# Binder substitutions against an SRPBCC domain-containing protein

Target, an SRPBCC domain-containing protein from Glomerellales: MGVAITQTASIEIQASPETVRSIFLDFARYDQWQDVFDIQPATTGQSPVDLKKGDNLRVNMQGFTFRPHVEANAPDVFTWVGSIPPLLWGTHHFLFTPSTETPGGTTFVQREDFEGLLAVPFWPWRHSFKPSEPWARFNAGLKREAERVSGRG

Starting binder: DLSEEDAEELKELLRAVKRIAKIKFRQAIDVNPDDPEVVKLYRKGLKLVDKAVEELIKALEKGGEDEEDEEASYSFLRRFLKELKELLQ

The two are predicted to dock like this:
């Protein structure tokens, strides 16, 4: 069973992908610049940089607390998967892509792919899924913080 | 810990999504009445939604044995259902 529904939100950031990713991974400082996500490794004291596939997180997104597992943690992507098998999987990507529009900058993308028995029936409406408003707020916050740190904002 | 109040809220959300989905699937069938593959697709979709909602309501009424995993799973589900409801309206 493949991806049935995708949601995407992006923003151009005047800071390098490395800078954007370092700020994204500094979960402990999240309350200094945004209020959409609270992300913590499930293992107390684990450094976010050291998170690897299979490690668990505790995530609160706008009051919804869940415990996804890490699927990827690389220079260009951080991915987690939340699930209720076999009904629903949500694979959430955070992409730190070198920008072609902003020299030296980043095209930061949030994308979530939904799969499972609860997602598949709604495939015909897949193009009507819009980026969540809280994602845009997170992205704007990340932009401000990354540009502040790099001396551009 | 999933409270009785939270479980009832989630059940009402599930019922609302089911009701709206049935309208959308029936509208899609009505627009394509002579395409048997489209009709088959949407009728199968209706059955899957009915079954998934029924099984989730049963699970909520039975109660979870692992309260932390149950709460996290239902929180994830609740977020998806709210987004789906918004999409379908």

All structures and outcomes here are computed predictions, not experimental measurements.

## Step 1: Position 49

After V to L at position 49, the predicted affinity for the target is higher. Both side chains reach from binder helix 2 to target P121 and F122, so the longer leucine may simply fill this nonpolar space better. L49 joins the running best.

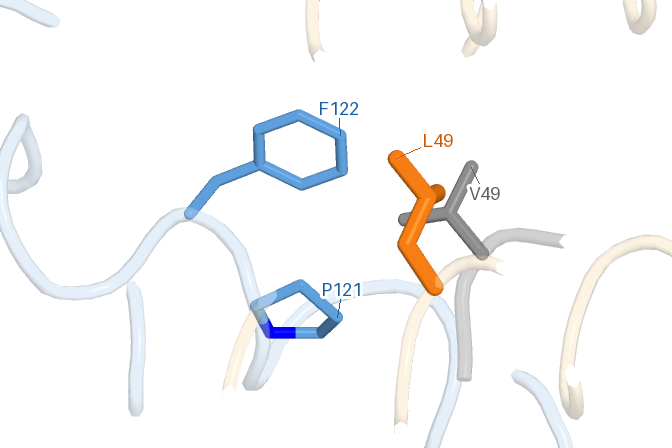
V to L at position 49 beside target P121 and F122, with the old side chain gray, the new one orange and target residues blue. Only one of the repeated predictions is pictured each time, with dashes for its possible hydrogen bonds; the text goes by what most predictions agree on, which may be fewer bonds.

## Step 2: Positions 78, 79 and 87

With R to L at position 78, R to Y at 79 and L to M at 87, the binder likely ranks above the running best. On helix 3, L78 keeps the contact with target F64. Y79 gives up a salt bridge to target E112 but adds F66 to its partners M61 and F64. M87 adds target W125 to S128 and F129. Broader nonpolar packing may explain the gain, though no single substitution can be credited. All three carry forward.

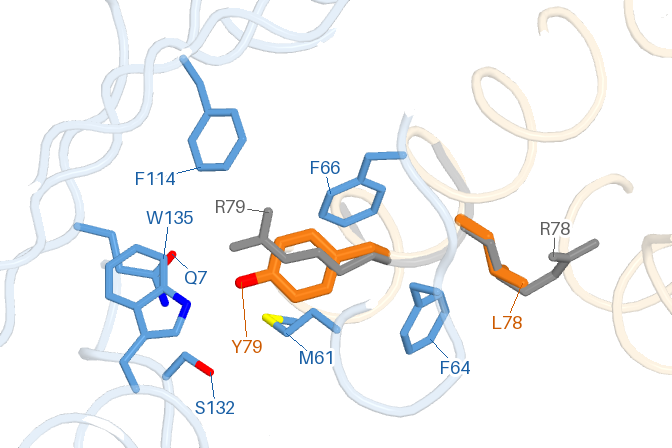
R to L at position 78 and R to Y at 79, with target residues including M61, F64 and F66.

## Step 3: Position 72

In this model, A to D at position 72 appears to leave the binder far worse at binding the target. A72, on helix 3, rests against target F66 and R67. Aspartate forms a salt bridge with R67, but loses F66, and the binder's D69 loses its own bridge to R67. A charge may be costly in this spot, so A72 stays.

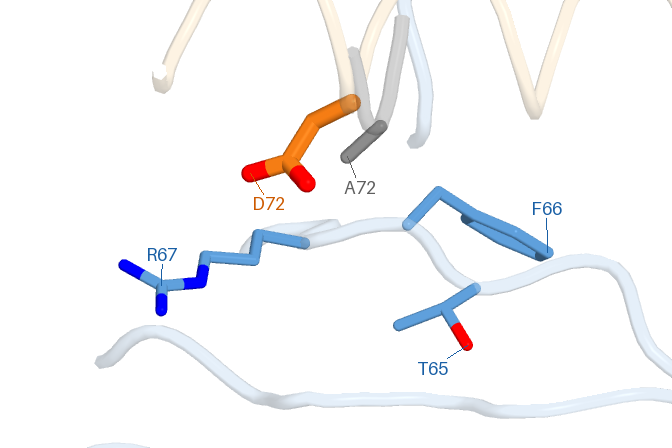
A to D at position 72, with target T65, F66 and R67.

## Step 4: Position 48

After L to N at position 48, the binder is expected to gain affinity over the running best. The leucine on helix 2 lies against target L117, which asparagine only grazes. This weaker contact does not explain the gain. N48 is kept.

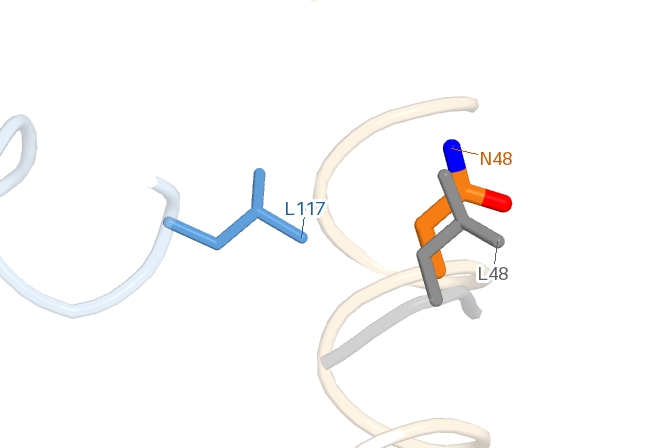
L to N at position 48, with target L117.

## Step 5: Position 77

With L to G at position 77 in place, the binder is predicted to underperform the running best by a wide margin. Leucine covers target I84 and L88, whereas glycine hardly reaches I84. It probably leaves a nonpolar gap and may also loosen binder helix 3. L77 remains.

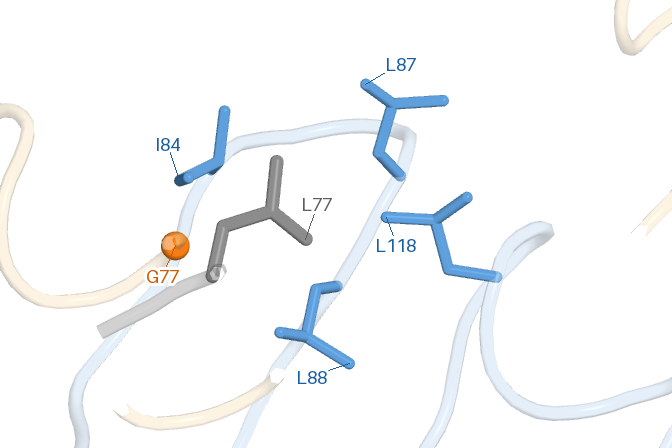
L to G at position 77, with target I84, L87, L88 and L118.

## Step 6: Position 49

The form with L to H at position 49 grips the target less tightly in the model. In the running best, L49 now sits against target L117 and L118. Histidine hydrogen-bonds to the L117 backbone and touches L118 and P121. That bond may not repay the cost of placing a polar ring among nonpolar groups. Leucine, favored over both valine and histidine, stays.

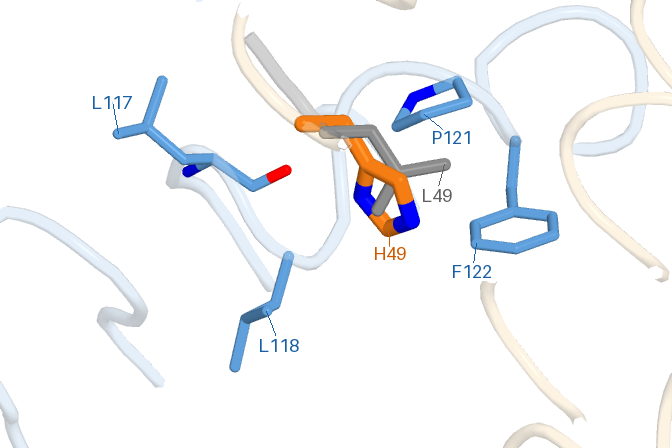
L to H at position 49, with the old binder laid onto the new pose beside target L117, L118, P121 and F122.

## Step 7: Position 82

After K to S at position 82, the computed affinity is higher. Both residues touch target F64 from helix 3, but the pose shifts. On binder helix 1, V17 moves from target F122 to L118, K24 gains F122 and F25 gains V120. The smaller side chain may let the binder settle more comfortably. S82 carries forward.

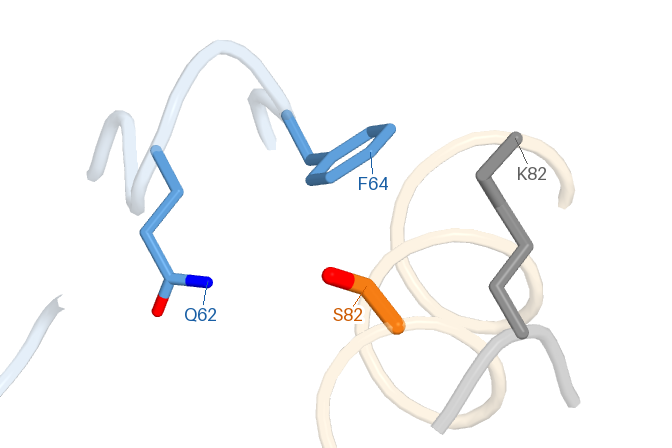
K to S at position 82, with target Q62 and F64.

## Step 8: Positions 14 and 88

With L to H at position 14 and L to M at 88, the binder likely ranks far below the running best. On helix 1, L14 only brushes target L87, and histidine makes no lasting target contact. Near the binder's end, M88 keeps target F122 and F129 and adds W125, while binder K24 loses target P121 and F122. Histidine might disturb the binder's own packing, but the two effects cannot be separated. Both are dropped.

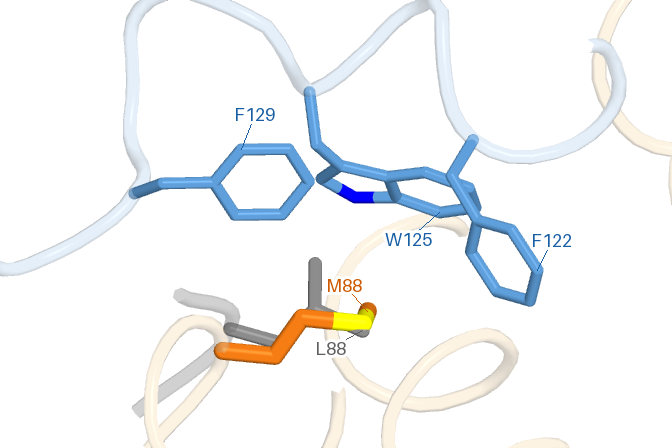
L to M at position 88, with target F122, W125 and F129.

## Step 9: Position 76

F to R at position 76 appears, in the model, to leave the binder much worse at binding, and no reliable pose emerges. The phenylalanine on helix 3 nestles among target F66, G82, S83, I84 and L88. This largely nonpolar pocket probably cannot accommodate a buried charge in place of the ring. F76 is retained.

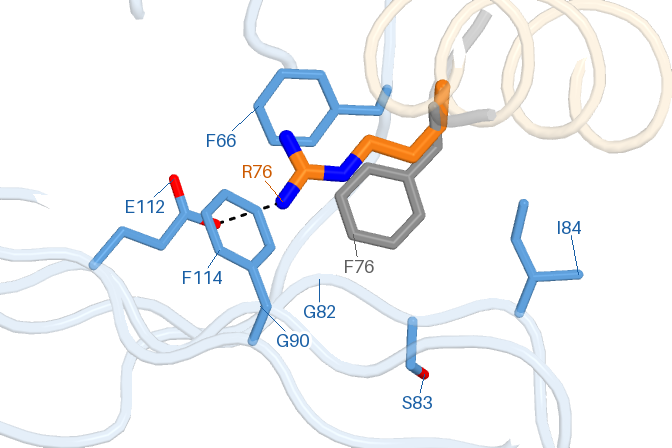
F to R at position 76, with target residues including F66, G82, S83 and I84.

## Step 10: Position 41

After L to M at position 41, the predicted affinity is about level with the running best. Methionine on helix 2 keeps the contact with target M1 and adds V3, while binder E83 loses its hydrogen bond to target Q7. Either nonpolar side chain seems acceptable beside the target's N-terminus. The running best keeps L41.

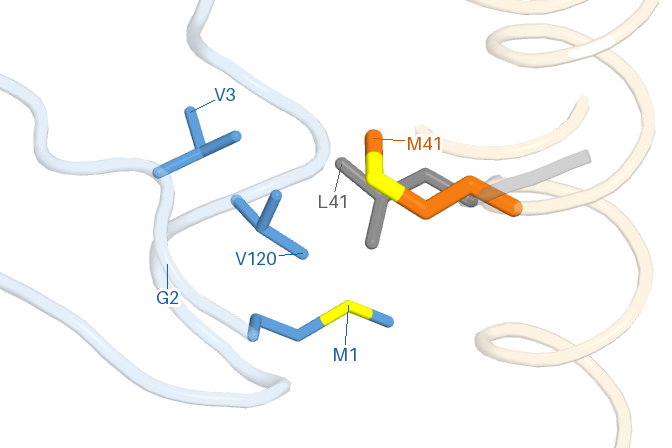
L to M at position 41, with target M1, G2, V3 and V120.

## Step 11: Positions 24 and 79

With K to G at position 24 and Y to F at 79 in place, the modelled binder falls far short of the running best. K24 lies along target P121, F122 and W125, and glycine removes most of that helix 1 contact. F79 keeps target M61, F64 and F114, but loses F66 and the tyrosine's hydrogen bond to E112. Either substitution could be responsible, and neither is kept.

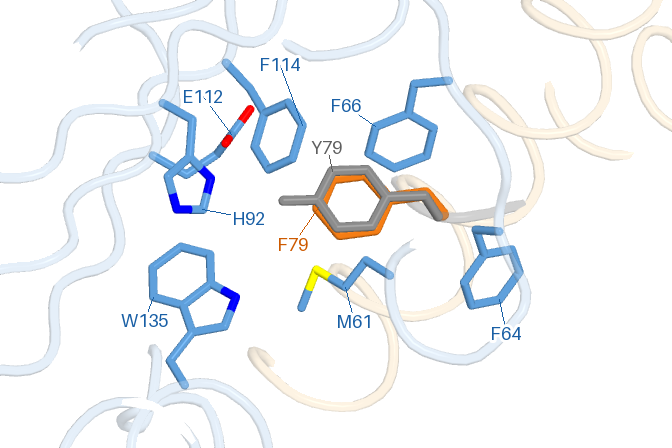
Y to F at position 79, with target residues including M61, F64, F66, E112 and F114.

## Step 12: Positions 32 and 78

The form with N to R at position 32 and L to P at 78 is predicted to grip the target far less tightly. N32, in a binder loop, only skims target P124, while L78 leans on target F64. The variant has no dependable pose to inspect. Proline disrupting helix 3 is a plausible cause, though arginine may contribute. Both are discarded.

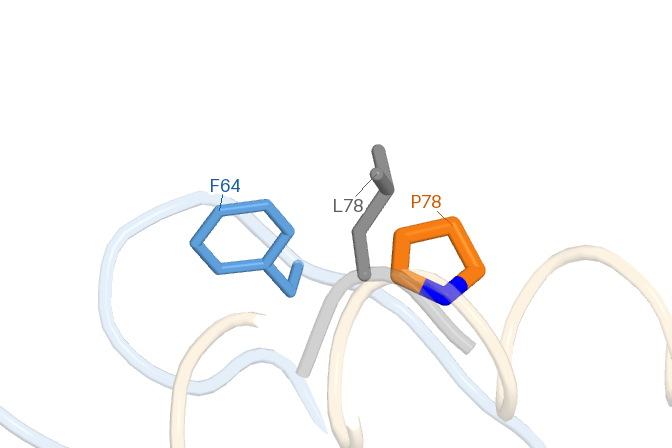
L to P at position 78, with target F64.

## Step 13: Position 45

After G to A at position 45, the predicted affinity is lower. Glycine on helix 2 makes faint contact with target M1 and L117, and alanine only with L117. The added methyl group might hinder close approach, but these contacts offer little explanation. G45 stays.

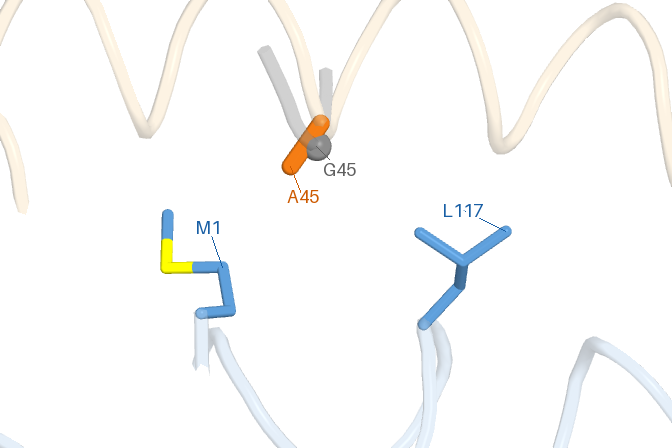
G to A at position 45, with target M1 and L117.

## Step 14: Positions 2 and 84

With L to K at position 2 and L to V at 84, the binder likely ranks above the running best. Neither residue at position 2 holds a target contact. V84 touches target F122 as leucine does, and binder F80 and M87 now reach F122 too, although binder E83 loses hydrogen bonds to target S132 and W135. The shorter valine may let helix 3 close around F122, but its effect is not isolated. Both carry forward.

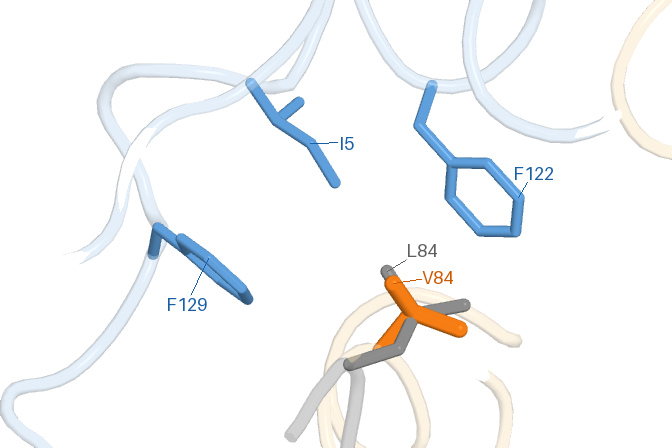
L to V at position 84, with target I5, F122 and F129.

## Step 15: Positions 72 and 87

In this model, A to D at position 72 and M to F at 87 appear to leave the binder far worse at binding. D72 this time keeps target F66 and loses R67. F87 touches target F122, W125 and F129, as methionine does, while binder A28 and V31 lose W125. Aspartate alone is already strongly unfavorable in step 3, so phenylalanine's share is unclear. Neither is adopted.

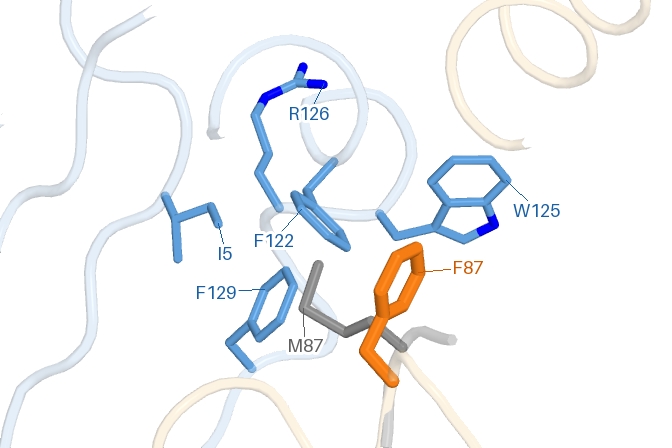
M to F at position 87, with target residues including F122, W125 and F129.

## The final design

The overall best comes from step 14 and is predicted to bind far better than the start, with a confidently modelled interface. It carries K2, N48, L49, L78, Y79, S82, V84 and M87.

Final sequence: DKSEEDAEELKELLRAVKRIAKIKFRQAIDVNPDDPEVVKLYRKGLKNLDKAVEELIKALEKGGEDEEDEEASYSFLLYFLSEVKEMLQ

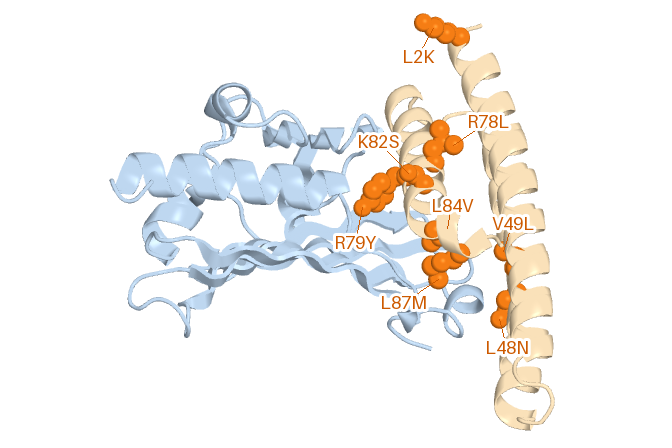
The whole final complex, with the target pale blue, the binder pale orange and side chains that differ from the start as orange spheres.

## What this target wants

The predictions favor a mostly nonpolar face centered on binder helix 3. They support an aromatic ring at 76, in the pocket by target F66 and I84, and leucine at 77 against I84. Binder F80, never varied, covers target L88, F114, L118, A119 and F122. Binder L78, Y79, V84 and M87 also suit the target's aromatic residues, with Y79 hydrogen-bonding to target E112, though each arrives alongside other substitutions. From helix 1, K24 spans target P121, F122 and W125.

Elsewhere on the binder, the predictions favor leucine at 49, asparagine at 48 and small residues at 45, 72 and 82. They disfavor aspartate at 72, arginine at 76, glycine at 77, histidine at 49 and alanine at 45. Glycine at 24 and proline at 78 are suspect, but appear only in paired substitutions. A new salt bridge or hydrogen bond does not by itself improve predicted binding on this largely nonpolar surface.